A binder for this site must cover exposed hydrophobic side chains while satisfying the backbone hydrogen-bonding groups and charged residues beside them. The target is a DUF4258 domain-containing protein from Rhodocyclales, and the binder is a nanobody. All structures and binding effects here are computed estimates, presumably reasonable but never measured.

Target sequence: MRHNVDFILTDHAKKRLAQRKIRVEWVSAALENPLTTEVDHNDPELMHALLYVPERFKTLRVIYKDTTKPPYIVTAYFEEAKSYEA

Starting nanobody: EVQLVESGGGVVQPGRSLRLSCAASGFTVSSNVMHWVRQAPGKGLEWIGYINDKGGTYYNPSLKSLVTISRDDSTNTLYLQMNSLRAEDTAIYYCAKFSFYPSDSGLTGGFDYWGKGTLVTVSS

Computed backbone of the complex, before any changes:
Amino acid sequence: MRHNVDFILTDHAKKRLAQRKIRVEWVSAALENPLTTEVDHNDPELMHALLYVPERFKTLRVIYKDTTKPPYIVTAYFEEAKSYEA
Amino acid sequence: EVQLVESGGGVVQPGRSLRLSCAASGFTVSSNVMHWVRQAPGKGLEWIGYINDKGGTYYNPSLKSLVTISRDDSTNTLYLQMNSLRAEDTAIYYCAKFSFYPSDSGLTGGFDYWGKGTLVTVSS
Repeated sequence: MRHNVDFILTDHAKKRLAQRKIRVEWVSAALENPLTTEVDHNDPELMHALLYVPERFKTLRVIYKDTTKPPYIVTAYFEEAKSYEA
Repeated sequence: EVQLVESGGGVVQPGRSLRLSCAASGFTVSSNVMHWVRQAPGKGLEWIGYINDKGGTYYNPSLKSLVTISRDDSTNTLYLQMNSLRAEDTAIYYCAKFSFYPSDSGLTGGFDYWGKGTLVTVSS
């Protein structure tokens, strides 16, 4: 299925994301319009893209290889979001 | 010295449109990730969306068709355009600056600066 930004998501990775209740459209949004991106501390071929996911009140971290075209999705998981209560 | 001042709220009829403003000082809006958040009476905070430092936007899927976030770099102002307003859109609307901090796994972040909000009441 084609998204707003192309990426490679294997059937195995897709099943893993589904187990974590991570929607593919969130991965697409993170690559298209992230909060920010950064290079992985240990592996310079890996990039991290962050997205705020309101349904979960959490920041999603998507780890991908940007050295290929289209980008290759390695994994994704939620981080704890900081409180924003007034 | 960071300040965010929302304006443009008021009473509007259902079905109308409204644009809210967030005047920022102490930092450059276009160099930061800026968010809109609202709170309806008796409810928790509901995140609306953000605009990142490259101008890309991401919205709460439940609101995506009704809202647009933009900014004007020359006036250092963030905007929220709302269309087809409904009674359930009655809320205090806040703009917020998202800030990033180092952590063991990379950058993390949170909402560090908020405005006082502007009230929108959708009523006939």

Numbering is sequential along each chain, with no antibody scheme. Each step makes a swap in the running best, initially the starting nanobody.

Problem: Binder G109, in CDR3, grazes target K82. Is G109Q likely to reinforce the interaction?

Solution: No, it is predicted to undermine it. No reliable pose emerges, so contacts cannot explain why; the loop may need glycine's flexibility.

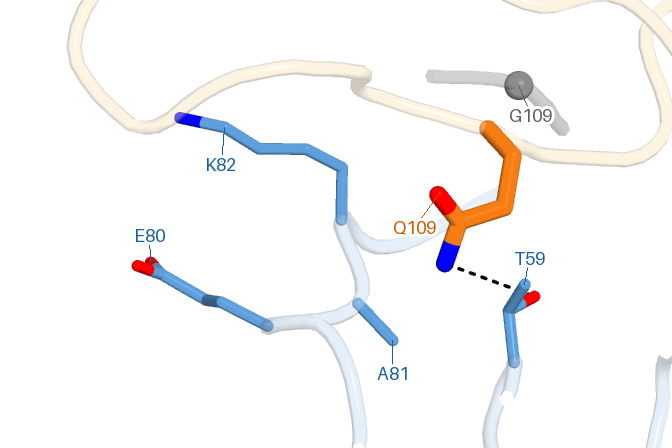
G109Q near target T59, E80, A81 and K82, with the old side chain gray, the new one orange and target residues blue. In every panel, a dashed line is a polar contact in that particular model; some don't hold up in repeat predictions, and the text doesn't count them.

Problem: Binder N52, in CDR2, hydrogen-bonds to the backbone of target P34. Does N52L hurt binding?

Solution: Yes, predicted binding suffers badly, and the pose is uncertain. Leucine is similar in size but has no amide, so the missing hydrogen bond is a plausible cause.

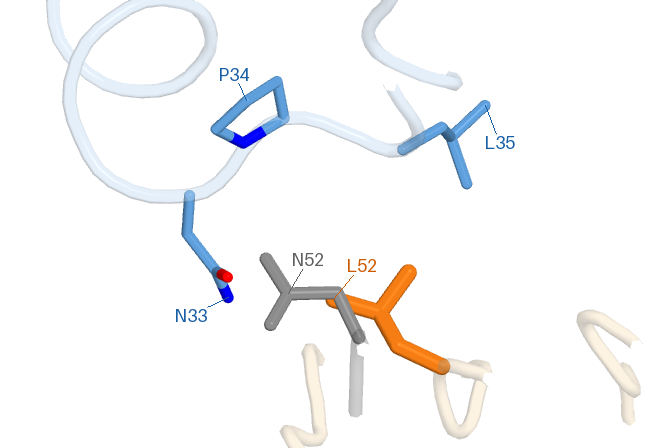
N52L beside target N33, P34 and L35.

Problem: Is N52W, replacing that same partner of target P34, tolerated without loss of affinity?

Solution: No, much of the predicted affinity is lost, with no dependable pose. The bulky indole probably cannot reproduce asparagine's bonding geometry.

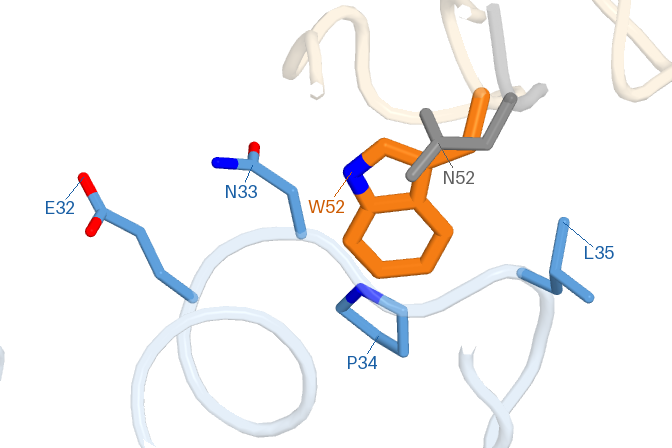
N52W beside target E32, N33, P34 and L35.

Problem: Binder S103, in CDR3, has no consistent target contact. Does S103T cost anything in binding?

Solution: No, it gains predicted binding and joins the running best. T103 only brushes target H41, which hardly explains the gain; its branched side chain may steady the loop.

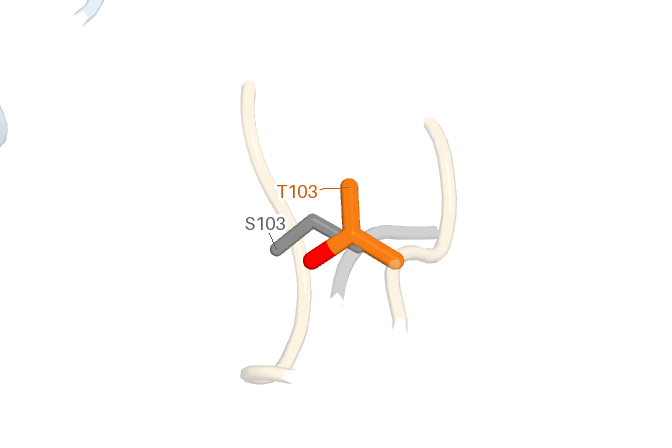
S103T, with no target residue near enough to draw.

Problem: Binder F100, in CDR3, rests against target L35 and T36. Does F100Y improve binding?

Solution: No, modelled binding is far worse, and the binder cannot be placed reliably. The added hydroxyl may lack room or a polar partner.

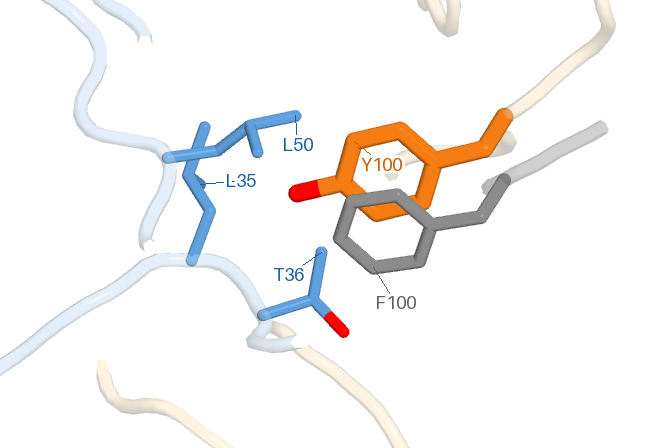
F100Y beside target L35, T36 and L50.

Problem: Binder G106, in CDR3, lightly touches target E38, H41 and R61. Is G106T likely to reinforce the interaction?

Solution: No, a weaker interaction is expected. The pose shifts, and T106 finds no lasting contact. Binder P61 gains target P54 and E55, but binder F98 and F100 leave target L35, and binder L107 loses its backbone bond to target E38. Threonine may reshape the loop.

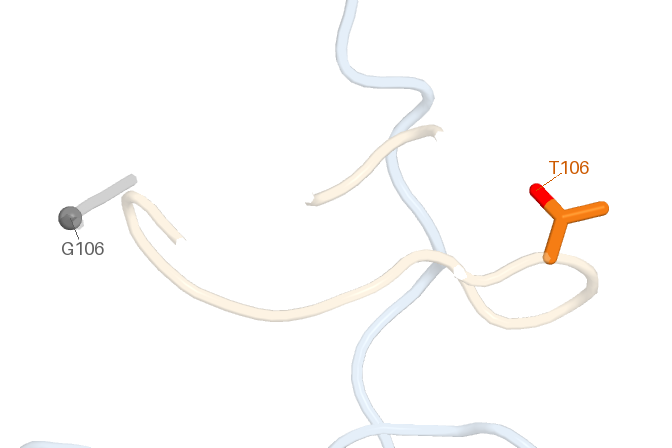
G106T, with the old binder laid onto the new pose and no target residue near enough to draw.

Problem: Binder Y50, in CDR2, hydrogen-bonds to the target backbone at N33 and L35 and lies against target P34 and L35. Does Y50N hurt binding?

Solution: Yes, it hurts predicted binding. N50 scarcely reaches target L35; binder F111 gains target Y52, while binder L45 loses target Y84. Asparagine seems too short to supply tyrosine's bonds and packing.

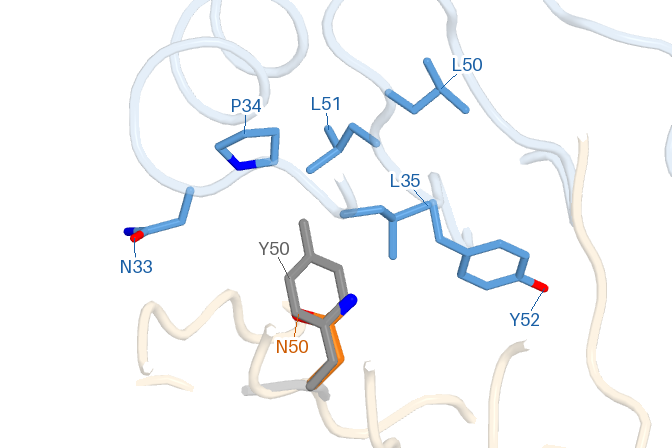
Y50N among target N33, P34, L35, L50, L51 and Y52.

Problem: Binder G106 still skims target E38, H41 and R61. Is G106S tolerated without loss of affinity?

Solution: Yes, predicted affinity is about unchanged, though the running best keeps glycine. S106 has no steady partner, and the pose moves. Binder P61 gains target P54 and E55, while binder L45, F98 and F100 lose target Y84, L35 and T36, respectively. Unbranched serine may strain the loop less than threonine.

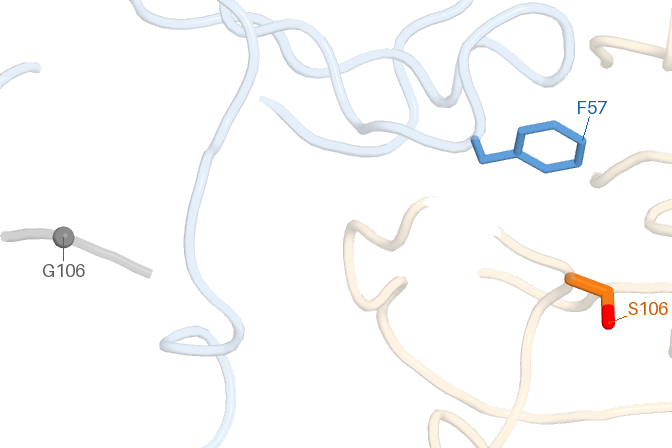
G106S near target F57, with the old binder laid onto the new pose.

Problem: Binder L107, in CDR3, leans on target E38 and hydrogen-bonds through its backbone to target E38 and R61. Does L107Y cost anything in binding?

Solution: Yes, the predicted loss is large, and no trustworthy pose results. A rigid ring may not fit while the backbone holds those bonds.

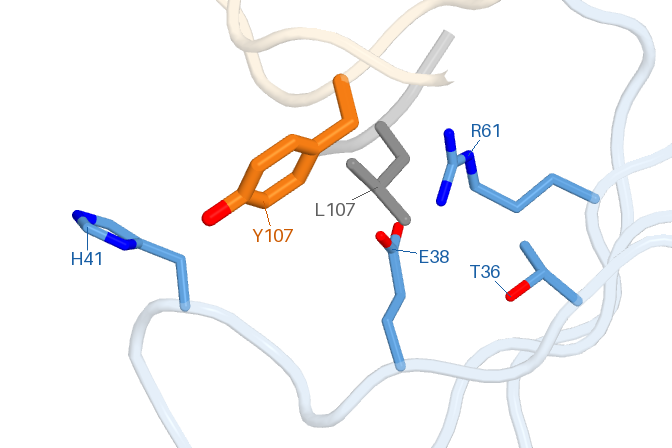
L107Y among target T36, E38, H41 and R61.

Problem: Binder G56, in CDR2, just reaches target N33. Does G56R improve binding?

Solution: No, computed binding is much worse, with the pose unresolved. This turn may need glycine's small size or backbone freedom.

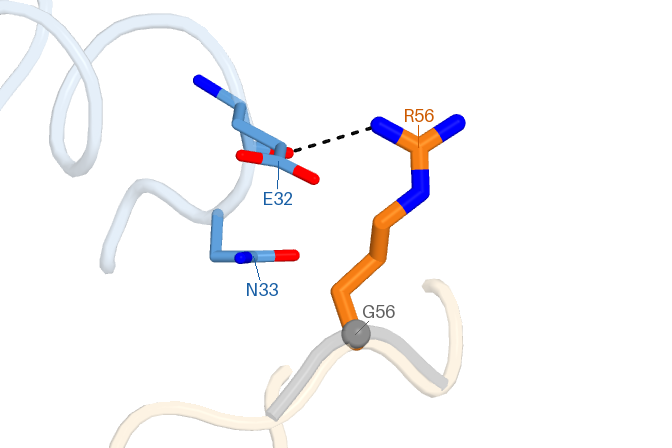
G56R beside target E32 and N33.

Problem: Binder F98, in CDR3, sits against target L35. Is F98H likely to reinforce the interaction?

Solution: Yes, the prediction is strongly reinforced, and F98H joins S103T in the running best. H98 still meets target L35, and binder P61 gains target E55. A smaller, polar ring may suit this spot, though the contacts hardly explain so large a gain.

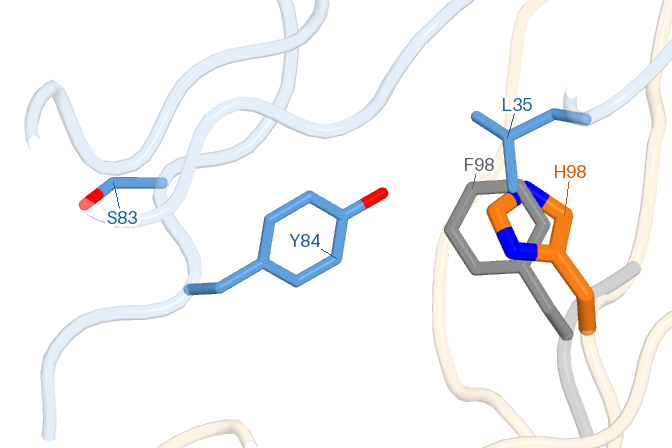
F98H near target L35, S83 and Y84.

Problem: Binder L107 retains its hold on target E38 and R61. Does L107F hurt binding?

Solution: Yes, modelled binding falls sharply. F107 only grazes target L50 and R61, and binder T108 loses a hydrogen bond to target E79. Since tyrosine also fares badly, the ring's shape is the likely problem.

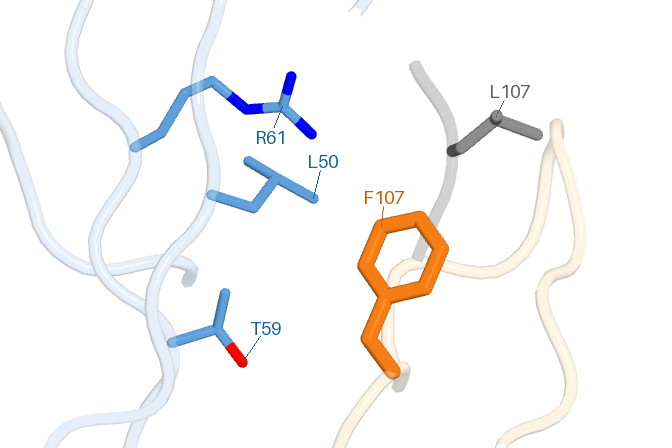
L107F near target L50, T59 and R61, with the old binder laid onto the new pose.

Problem: Binder G56 has only glancing contact with target N33. Is G56T tolerated without loss of affinity?

Solution: No, predicted affinity drops. Binder T56 and Y58 now press on target N33, but binder P61 loses target E55 and binder F100 loses target L35. As with arginine, a side chain here may disturb how the binder sits.

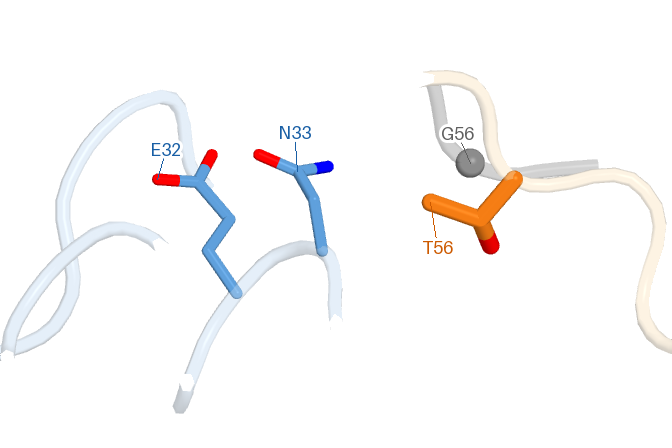
G56T beside target E32 and N33.

Problem: Binder N52 still bonds to the backbone of target P34. Does N52I cost anything in binding?

Solution: Yes, the computed cost is heavy. I52 merely brushes target N33 and P34, and binder Y50 slips off target P34, although binder L45 gains target A86. Leucine, tryptophan and isoleucine together suggest that the amide's hydrogen bond matters.

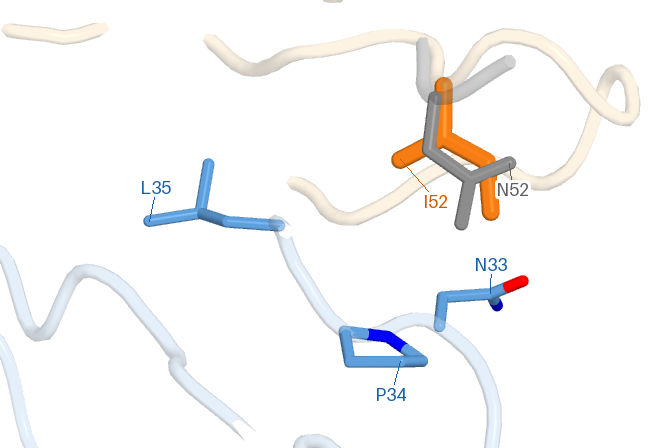
N52I beside target N33, P34 and L35.

Problem: Binder T108, in CDR3, hydrogen-bonds to target E79. Does T108S improve binding?

Solution: No, it is predicted to be roughly neutral, and threonine stays. S108 makes only faint contact with target R61 and E79, suggesting that this bond alone contributes little.

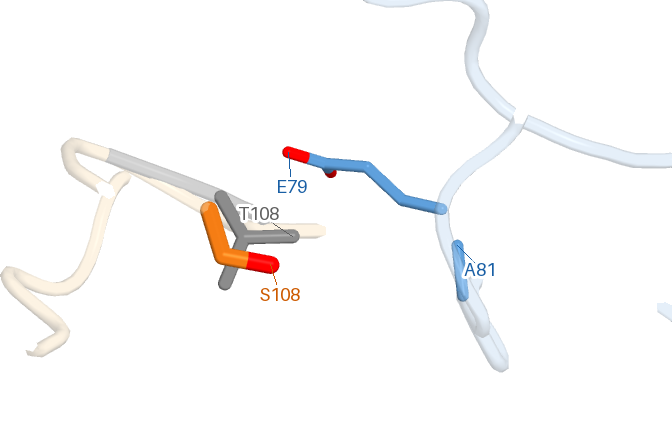
T108S near target E79 and A81.

Problem: Binder L107 packs against target E38, and its bonds to target E38 and R61 use its backbone. Is L107G likely to reinforce the interaction?

Solution: No, the modelled interaction is severely undermined. G107 keeps no stable contact, and binder F100 and T108 lose target L35 and E79, respectively. Leucine's shape probably positions the backbone in a way that neither glycine nor a ring can.

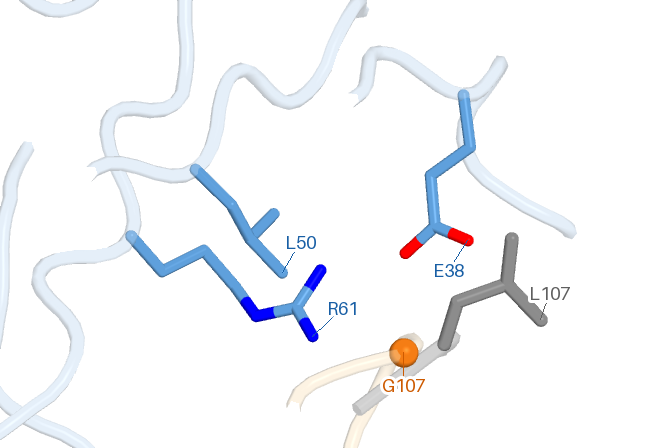
L107G near target E38, L50 and R61.

Problem: Binder F100 covers target L35 and T36. Does F100V hurt binding?

Solution: Yes, predicted binding is far weaker. V100 has no regular contact, the pose shifts, and binder L107 and T108 lose their bonds to target E38 and E79, respectively. Taken with tyrosine, this suggests a need for phenylalanine's reach without a hydroxyl.

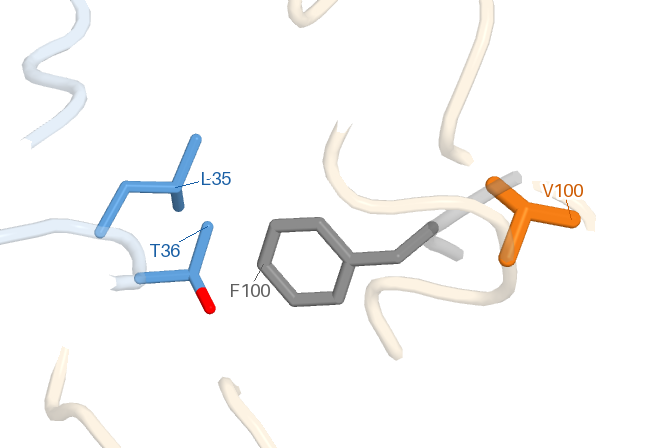
F100V beside target L35 and T36.

Problem: Binder V33, in CDR1, nestles against target L35. Is V33M tolerated without loss of affinity?

Solution: No, expected affinity falls steeply. M33 still meets target L35, so the contacts leave this unexplained; compact valine may simply fit better.

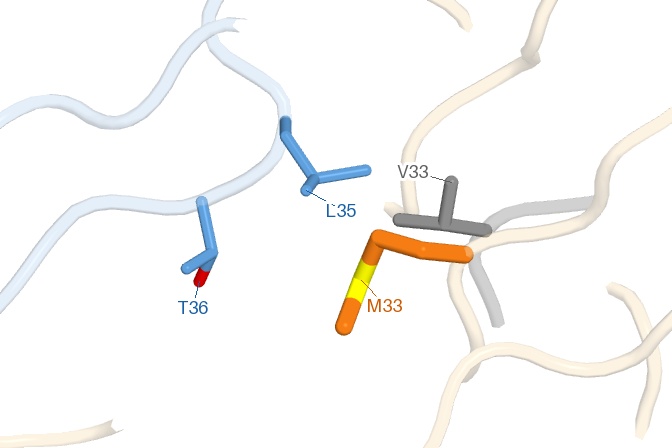
V33M beside target L35 and T36.

Problem: Binder Y58, in CDR2, lies on target A29 and L51. Does Y58M cost anything in binding?

Solution: Yes, a great deal of predicted binding is lost. M58 keeps both partners and adds target N33, while binder T108 loses its bond to target E79. Those changes explain little; a flexible chain may cover this patch less well than a flat ring.

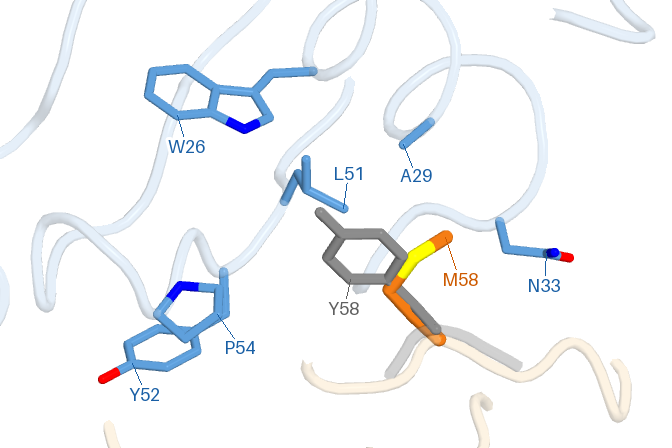
Y58M among target W26, A29, N33, L51, Y52 and P54.

The overall best design is S103T+F98H. It is predicted to bind far better than the start, with moderate confidence in its modelled interface.

Final nanobody: EVQLVESGGGVVQPGRSLRLSCAASGFTVSSNVMHWVRQAPGKGLEWIGYINDKGGTYYNPSLKSLVTISRDDSTNTLYLQMNSLRAEDTAIYYCAKHSFYPTDSGLTGGFDYWGKGTLVTVSS

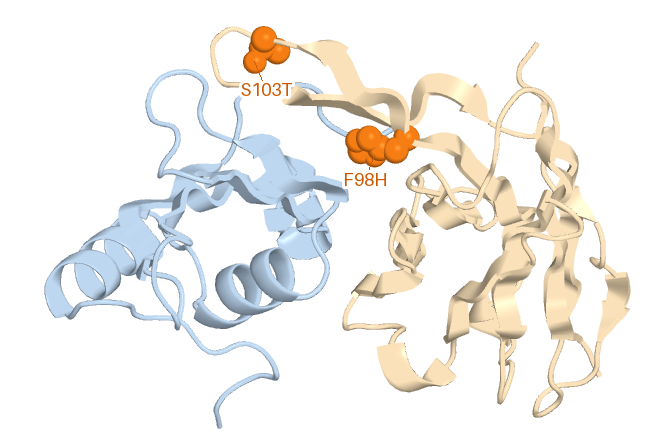
The final complex, with the target pale blue, the binder pale orange and the S103T+F98H side chains as orange spheres.

The predictions favor a binder that surrounds target L35 with compact V33, the small polar ring of H98 and the plain aromatic ring of F100. Binder Y50, N52 and T57 supply hydrogen bonds along target N33 to L35, with tyrosine's reach favored at 50 and a short amide at 52. Binder Y58 lays a ring over target A29 and L51, while L107 appears to hold the CDR3 backbone against target E38 and R61. Threonine is favored over serine at binder position 103. Binder W47 on target Y52 and P54, and binder F111 on target Y84, add packing that no swap tests.

The predictions argue against replacing binder G56 or G109 with the larger residues tried, putting threonine at 106, using hydrophobic residues at 52, or trading L107 for a ring or glycine. Serine at binder position 106 or 108 is tolerated but brings no predicted gain.